# Editing a minibinder against a bacterial N-acetyltransferase

The target was a bacterial N-acetyltransferase.

Target sequence: MEEVRRLRCDGRDGAPLGGSPAPRRRTKRHGRGHPVLGDEVDGSGGVVGWAAIGPWSPRGAYRRTGETSVYVEPEHRGAGIGKALLADLVERARGLDEIHVLLARISQPNPASVAAHTAAGFRSFGVQRRCGEKLGRILDVELFDLDLDG

Starting binder: MSLKEKLLKFQEKHSDDPNFPSFIDEEVIDKVVKKAEKDPEIAEEFNKYLDNNKAASVISLIHRLAHQ

Predicted complex (target, then binder):
């Protein structure tokens, strides 16, 4: 229940798109094209991939912008799961009145993530050079957006 | 090993993965660890996922707690 509803940035009905240990609200699917968001797992619980929308900024002026996150476990990459998760996330976001734009920050290089976001309708609007640092490595970050009203 | 140490090692283990989310840094890890210290069910969930190598589930839980 709450996991399915976490697509909203206002926090009323937010939930991750991952599987849920709650028995009544499992969105388990073994068919093609469905993300593993709702896959039922045994007693350990968990998913092989997930996607979510969170707030881009804590400032109220930016409440209409959601930031996407997507992750697929390495052994499950290359099978279209990330693209499917992102497409599903975008479709759910179009049903929300509160969000107008989705934003993604993609550390470079990451051609698979760029391809998945481009396939979902995101467009690059620039690269922030050398703006990130992760375990001693300086990173460029490419900025993508998707206007849900367009 | 403390949950904080486990999550920092989890982050380091994925340091070469370009898909590992950049929002996960030490500040976010500190925030979610403090929440886990207040709620044993959260700590148990983290340990379950970490012990079973469920990286996507660990990241999902971090994201949920960071945005509460």
């Amino acid at each position: 229940m709450e996991e399915v509803r976490r697509l909203r940035c206002d926090g009323r009905d937010g939930a991750p798109l991952g599987g849920s240990p709650a028995p009544r609200r499992r969105t388990k699917r073994h068919g093609r094209g469905h993300p593993v968001l709702g896959d039922e797992v045994d007693g350990s619980g968990g998913v092989v991939g997930w996607a979510a929308i969170g707030p881009w900024s804590p400032r109220g002026a930016y409440r209409r912008t959601g930031e996407t996150s997507v992750y697929v476990e390495p052994e499950h990459r290359g099978a279209g799961i990330g693209k499917a998760l992102l497409a599903d996330l975008v479709e759910r976001a179009r049903g929300l009145d509160e969000i107008h734009v989705l934003l993604a920050r993609i550390s470079q290089p990451n051609p698979a993530s760029v391809a998945a976001h481009t396939a979902a309708g995101f467009r690059s609007f620039g690269v922030q050079r050398r703006c990130g640092e992760k375990l001693g490595r300086i990173l460029d970050v490419e900025l993508f957006d998707l206007d849900l009203d367009g | 090993m403390s949950l904080k140490e486990k999550l920092l090692k989890f982050q380091e283990k994925h340091s070469d993965d370009p898909n590992f989310p950049s929002f996960i840094d030490e500040e976010v890890i500190d925030k979610v660890v403090k929440k886990a210290e207040k709620d044993p069910e959260i700590a148990e969930e983290f340990n379950k996922y970490l012990d079973n190598n469920k990286a996507a589930s660990v990241i999902s839980l971090i994201h949920r707690l960071a945005h509460q």

Every structure and binding outcome here is a prediction from a modeled interface, not a measurement.

## Step 1: D16P/I59E

The binder with D16P/I59E was predicted to be a far weaker hit than the incumbent, the starting design. Its loop residue D16 had made no lasting contact, while I59, on helix 4, had rested against the target's W50 and Y71. The variant could not be placed reliably. Burying a charge against two aromatic rings is a likely cost, though proline may also have distorted the loop.

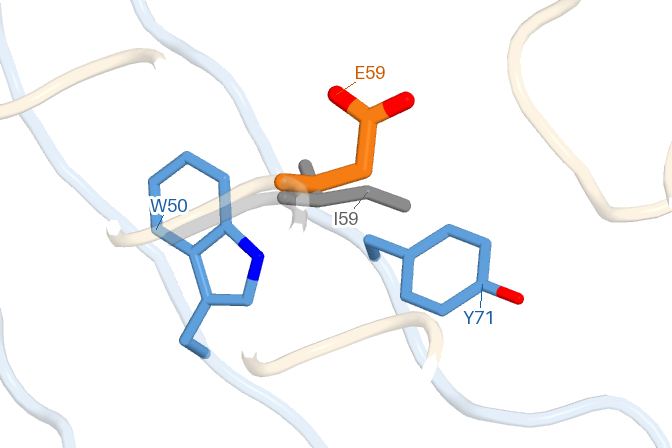
I59E near the target's W50 and Y71, with the variant laid onto the earlier pose (old side chain gray, new one orange, target residues blue). Throughout, dashed lines are the polar contacts of just the one model drawn; some don't hold up in repeat predictions, and the text doesn't count them.

## Step 2: D16Y/F23Y/H67V

In terms of predicted binding, D16Y/F23Y/H67V was a step backward. Y16 found no partner, and Y23 grazed the target's W50 instead of S69. On helix 4, V67 met the target's R6 where histidine had met P55. The binder also moved, and its F20 lost its packing against the target's K134. No single edit could be blamed.

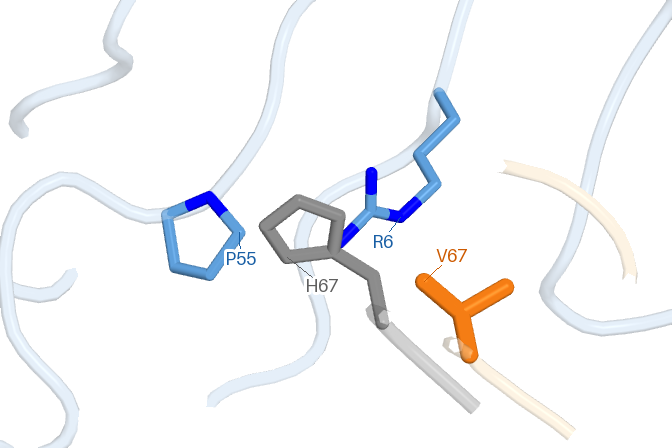
H67V with the target's R6 and P55.

## Step 3: E12Q/F23Y

With E12Q/F23Y, predicted affinity was neither gained nor lost. Position 12, on helix 1, still only brushed the target's L135, and Y23 gave up a faint contact with the target's S69. New polar links formed to the target's D42, K134 and R137, but the binder's A55 slipped off Y71. Both edited sites seemed peripheral in this pose.

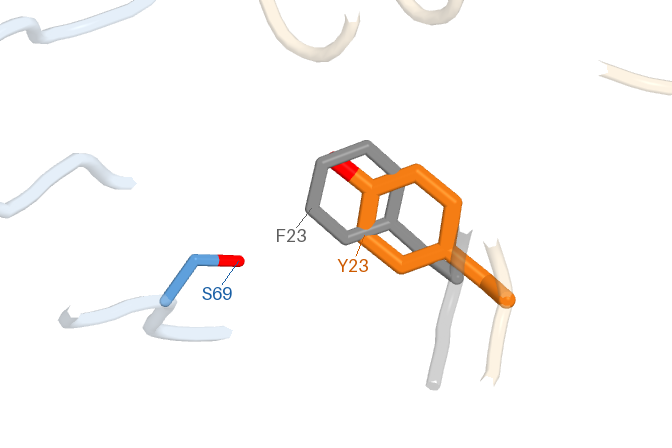
F23Y beside the target's S69.

## Step 4: A56F

Against the target, the A56F variant was predicted to perform far worse than the incumbent. This helix 4 alanine had nestled among the target's V47, V48, Y71 and E73, with a backbone hydrogen bond to E73. Phenylalanine left no trustworthy pose, suggesting that a spot suited to a methyl group had no room for a ring.

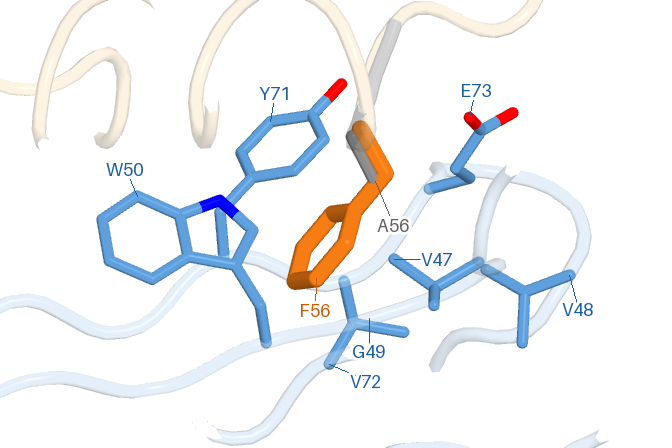
A56F, laid onto the earlier pose, among the target's V47 to W50 and Y71 to E73.

## Step 5: E12N

The binder with E12N came out as a comparable hit in the prediction. The shorter side chain lost its slight touch on the target's L135, and the binder's F20 stopped leaning on K134. Neither contact appeared to matter much, and the starting design stayed.

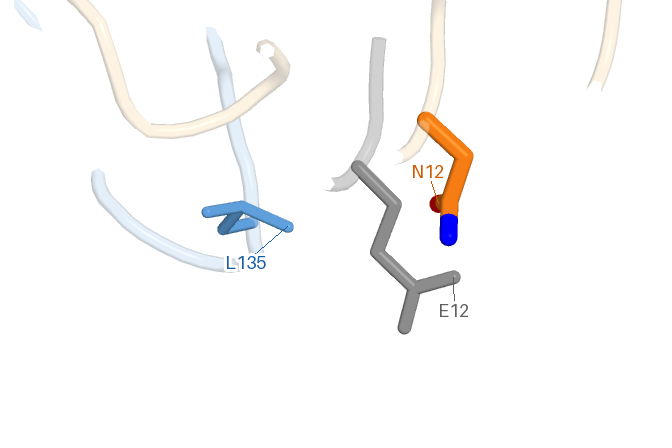
E12N near the target's L135.

## Step 6: N52Y/A56L/H63Q

For modeled binding, N52Y/A56L/H63Q was a large step backward, with no dependable pose. The binder's N52, on helix 3, had lacked a regular partner, while H63, on helix 4, had lain against the target's W50. Crowding at position 56 would fit step 4, but replacing the histidine ring could also have hurt.

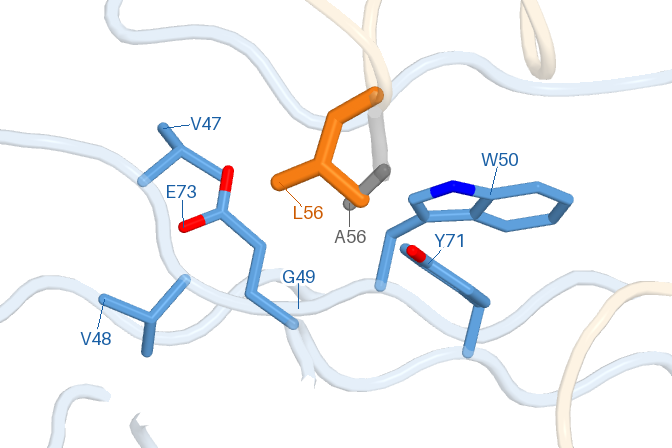
A56L with the target's V47 to W50, Y71 and E73.

## Step 7: F20T/I59A

As a result of F20T/I59A, predicted affinity was lost. In the binder's loop, T20 kept the backbone hydrogen bond to the target's K134 but not the packing. A59 still reached the target's W50 but fell short of Y71, and the binder resettled. Both edits removed hydrophobic surface, a plausible shared cause.

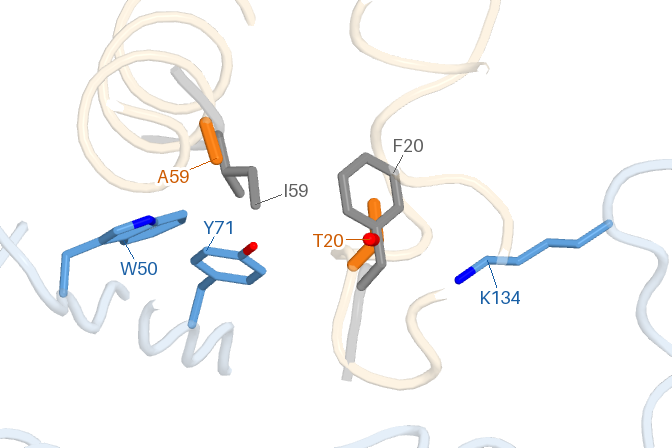
F20T and I59A with the target's W50, Y71 and K134.

## Step 8: P18E/A55F

The P18E/A55F variant was expected to perform worse than the incumbent, and its placement was uncertain. The binder's loop residue P18 had touched the target's N110 and hydrogen-bonded to it through the backbone. A55, on helix 4, had sat against the target's Y71 and bonded to E73. A looser loop or an oversized ring could each explain the loss.

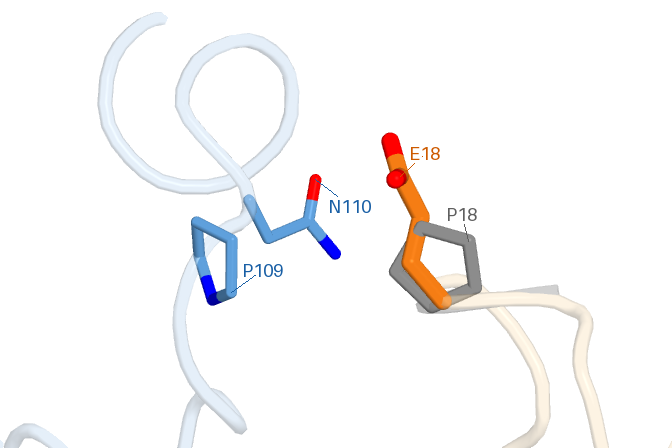
P18E, laid onto the earlier pose, beside the target's P109 and N110.

## Step 9: I59L

The binder with I59L was predicted to be a stronger hit and became the incumbent. Leucine lay against the same target rings, W50 and Y71, while the binder's H63 gained the target's A52 and F20 lost its packing with K134. Leucine branches farther from the backbone than isoleucine and favors helices, so it may have seated helix 4 more comfortably.

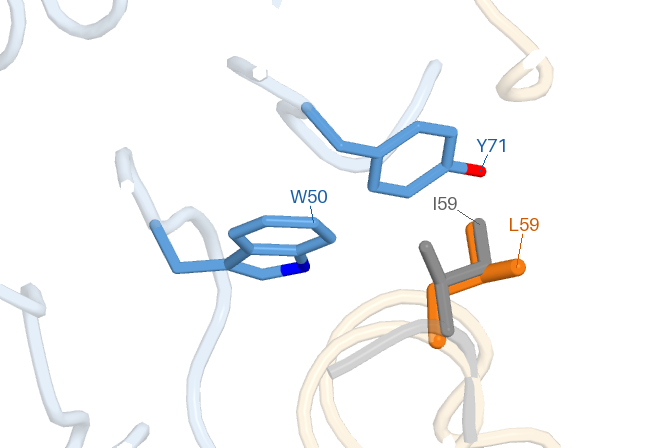
I59L against the target's W50 and Y71.

## Step 10: N19Q/L59F/H67Y

In computed binding, N19Q/L59F/H67Y was an improvement, and all three edits were carried forward. The longer Q19 in the loop kept contact with the target's R77, added Y71, and hydrogen-bonded to the V72 backbone instead of N110. F59 offered a ring to the target's W50 and Y71, and Y67 stayed against its P55. The binder's D17 and P21 also reached Y71. Fuller coverage of that tyrosine may have helped, though the credit could not be divided.

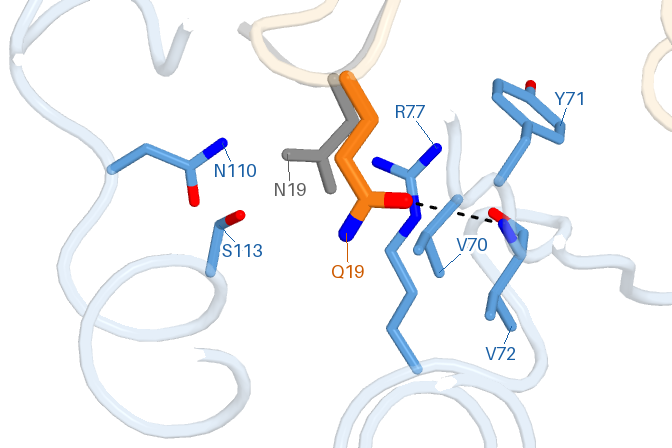
N19Q with the target's Y71, V72, R77, N110 and nearby residues.

## Step 11: Q11A/S60M

Through Q11A/S60M, predicted affinity was gained, making this the new incumbent. Position 11, on helix 1, skimmed the target's L135 before and after. On helix 4, serine had touched only the target's W50, whereas the long, flexible methionine also reached V36 and V47. The binder shifted and shed polar links to the target's D42, S44 and Y71. Extra hydrophobic burial was the likelier benefit, but S60M was not tested alone.

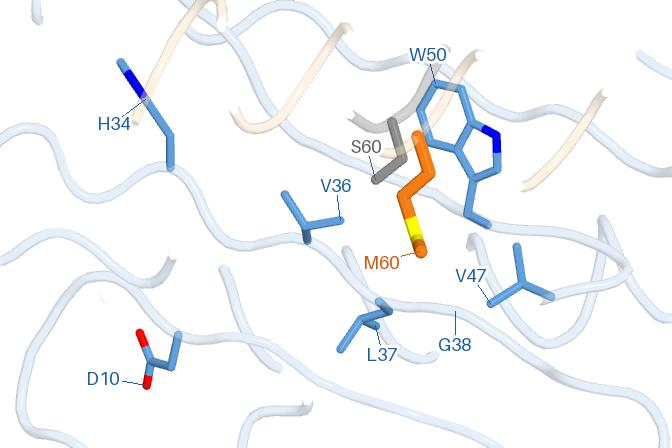
S60M with the target's V36, V47, W50 and surrounding residues.

## Step 12: F23I/I24V/F59L

The F23I/I24V/F59L variant was modeled to perform far worse than the incumbent. The binder's F23 had by now settled against the target's W50, and isoleucine lost that contact. Position 24 stayed off the interface. L59 retained the target's W50 and Y71, but the binder's P21 left Y71. Removing two rings from this aromatic patch probably contributed.

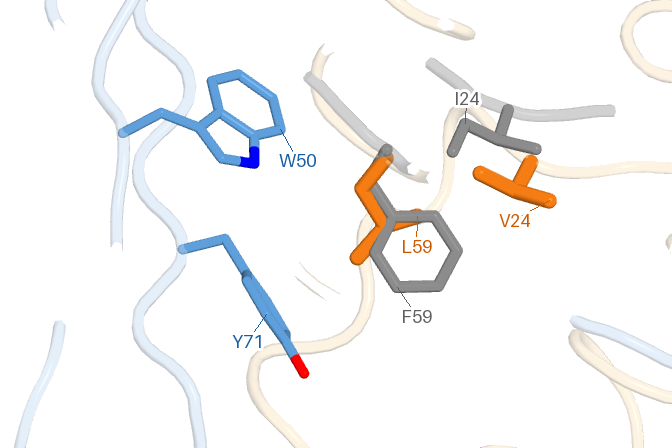
F59L and I24V, with the target's W50 and Y71.

## Step 13: P21L/E44R

The binder with P21L/E44R was a far weaker predicted hit. In the loop, L21 kept the target's Y71 and added W50 and a backbone hydrogen bond to K134. Position 44, on helix 3, had no stable partner either way. These contacts did not explain the loss, though proline's rigidity may have mattered.

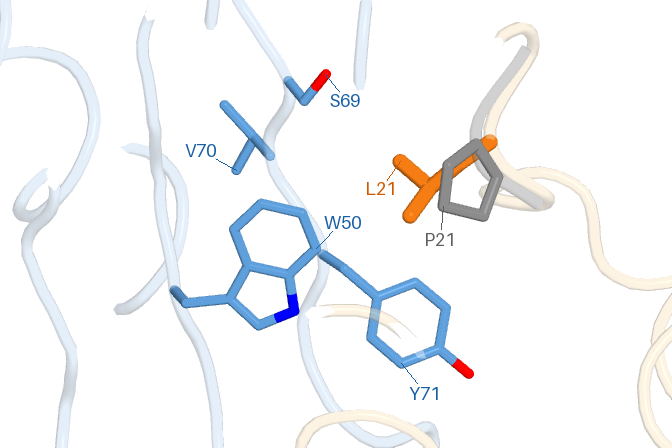
P21L with the target's W50, S69, V70 and Y71.

## Step 14: A55P/F59L

For predicted binding, A55P/F59L was a step backward. Proline has no backbone NH to donate, and position 55 lost its hydrogen bond to the target's E73 and its contact with Y71. L59 still met both target rings, but the binder's Q19 and P21 came off Y71, leaving that tyrosine less covered.

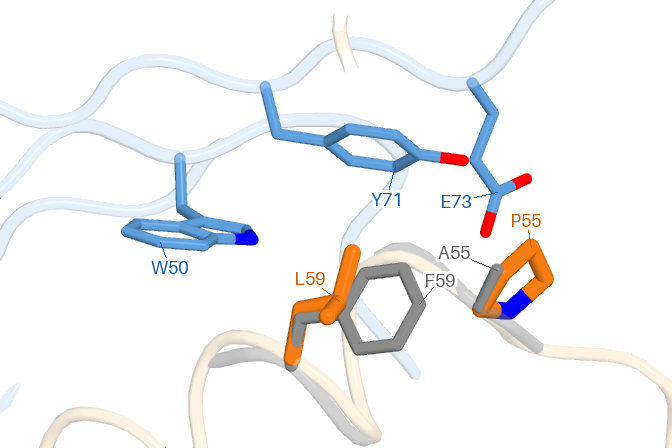
F59L and A55P with the target's W50, Y71 and E73.

## Step 15: S15I/E41W/A55D

With S15I/E41W/A55D, much predicted affinity was lost. I15, on helix 1, extended from the target's L135 to K134 and R137, while W41, on helix 3, only grazed the target's P16. D55 kept its backbone bond to the target's E73 but lost Y71. Placing an acid beside that glutamate may have been repulsive, although the edit was not isolated.

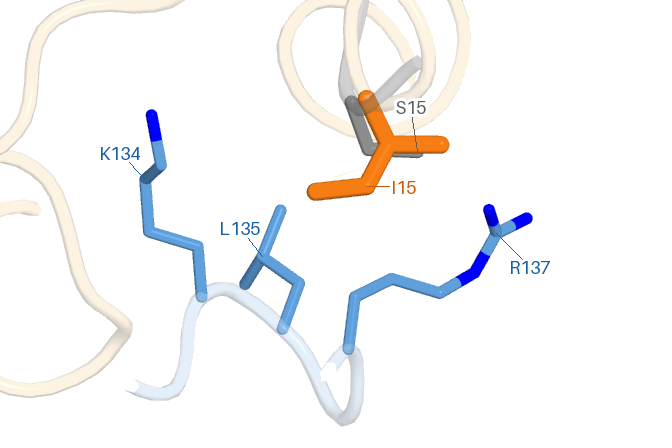
S15I with the target's K134, L135 and R137.

## Step 16: F20Y/A56L/R64K

The F20Y/A56L/R64K variant was expected to perform far worse than the incumbent. Y20 still leaned on the target's K134, but K64, on helix 4, lost arginine's contacts with the target's C9 and V36. L56 touched more residues than alanine had, yet the binder moved and positions 55, 56 and 57 lost their hydrogen bonds to the target. Leucine had probably wedged the helix away.

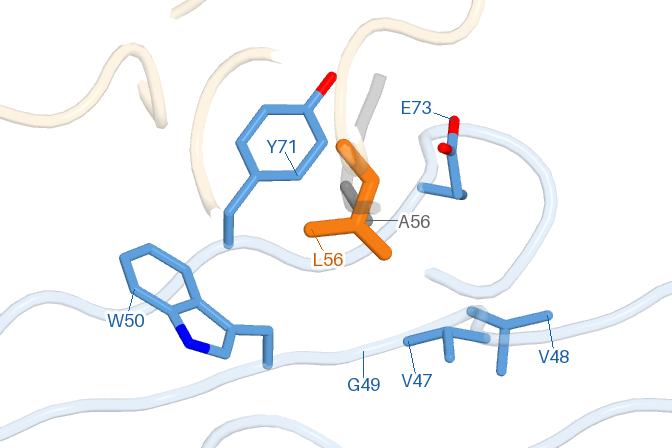
A56L among the target's V47 to W50, Y71 and E73.

## Step 17: D16G/P21L

The binder with D16G/P21L was computed to be a far weaker hit. Glycine removed the salt bridge that D16 now made with the target's R137. L21 bonded through its backbone to the target's K134 but lost Y71 as the binder repositioned. Both edits allow more backbone freedom, so the loop may have become less well ordered.

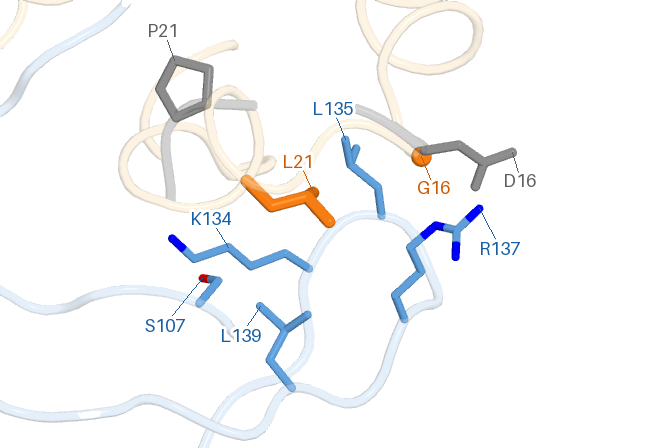
P21L and D16G near the target's K134, L135 and R137, with the old binder laid onto the new pose.

## Step 18: A55P

In predicted binding, A55P was neither a gain nor a loss, and the incumbent stayed. Proline gave up the backbone bond to the target's E73 but rested against both Y71 and E73, and it is often tolerated near the start of a helix. This pointed to F59L as the costly edit in step 14, at least alongside this proline.

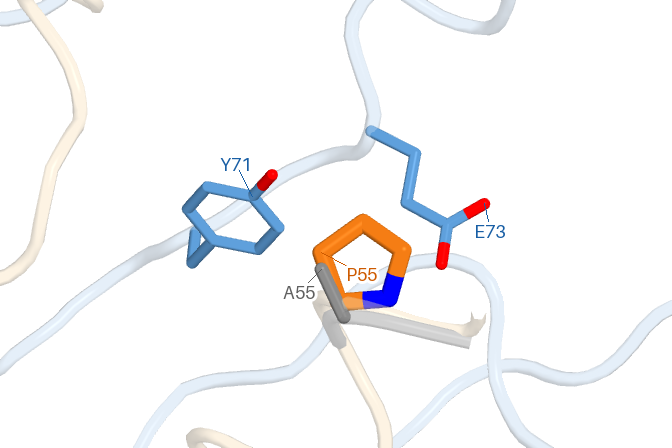
A55P with the target's Y71 and E73.

## Step 19: F23I/E26D

As a result of F23I/E26D, modeled affinity was lost. I23 left the target's W50 and merely brushed S69, while D26, on helix 2, picked up a faint contact with the target's L135. The binder's P21 reached W50, but apparently did not compensate. As in step 12, losing the ring at 23 was a plausible cost.

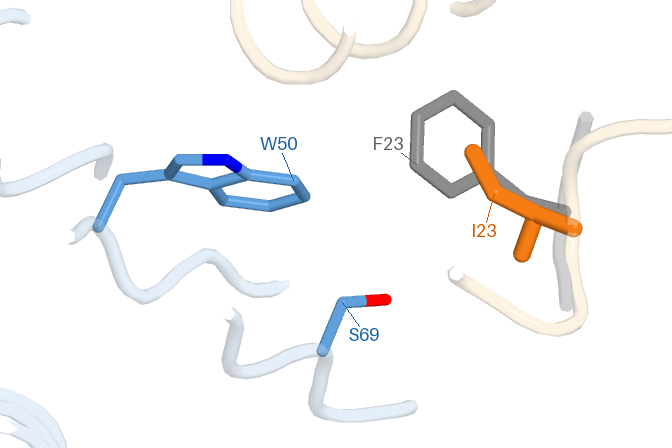
F23I near the target's W50 and S69.

## The final design

The best design came from step 11 and carried Q11A/N19Q/I59F/S60M/H67Y relative to the start. It was predicted to bind far better than the starting binder, with a confidently modeled interface.

Final binder: MSLKEKLLKFAEKHSDDPQFPSFIDEEVIDKVVKKAEKDPEIAEEFNKYLDNNKAASVFMLIHRLAYQ

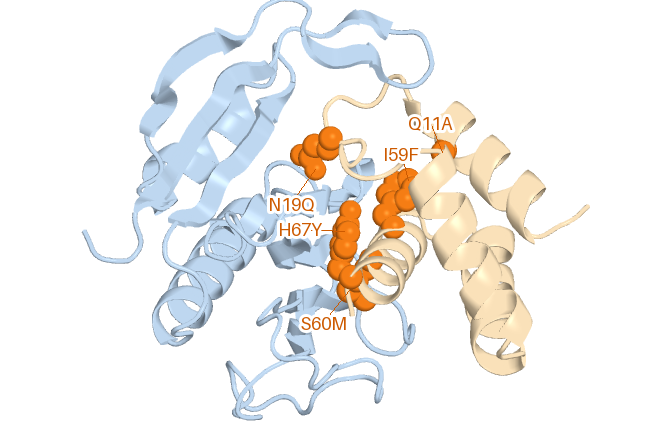
The final complex, with the target pale blue, the binder pale orange and the side chains that differ from the start as orange spheres.

## What this target wants

The predictions favored a binder whose helix 4 covered the target's W50 and Y71. Position 59 did best with a large hydrophobic side chain: leucine beat isoleucine, and phenylalanine appeared better still. Methionine at 60 extended the patch to the target's V36 and V47, with the binder's H63, R64 and Y67 continuing the contact along the helix. Position 56 favored alanine, probably so that the helix could approach closely enough to hydrogen-bond, while 55 accepted alanine or proline.

In the binder's loop, the favored set was Q19 and P21 against the target's Y71, F23 against W50, and acids at 16 and 17 paired with R137 and R77. Evidence for these came from combined edits or modeled contacts, so it was less direct.

The predictions argued most clearly against bulk at binder position 56. More tentatively, they disfavored acids at 55 or 59, smaller side chains at 23 or 59, and leucine in place of P21. Extra contacts alone were a poor guide, since several variants gained them and still lost predicted affinity.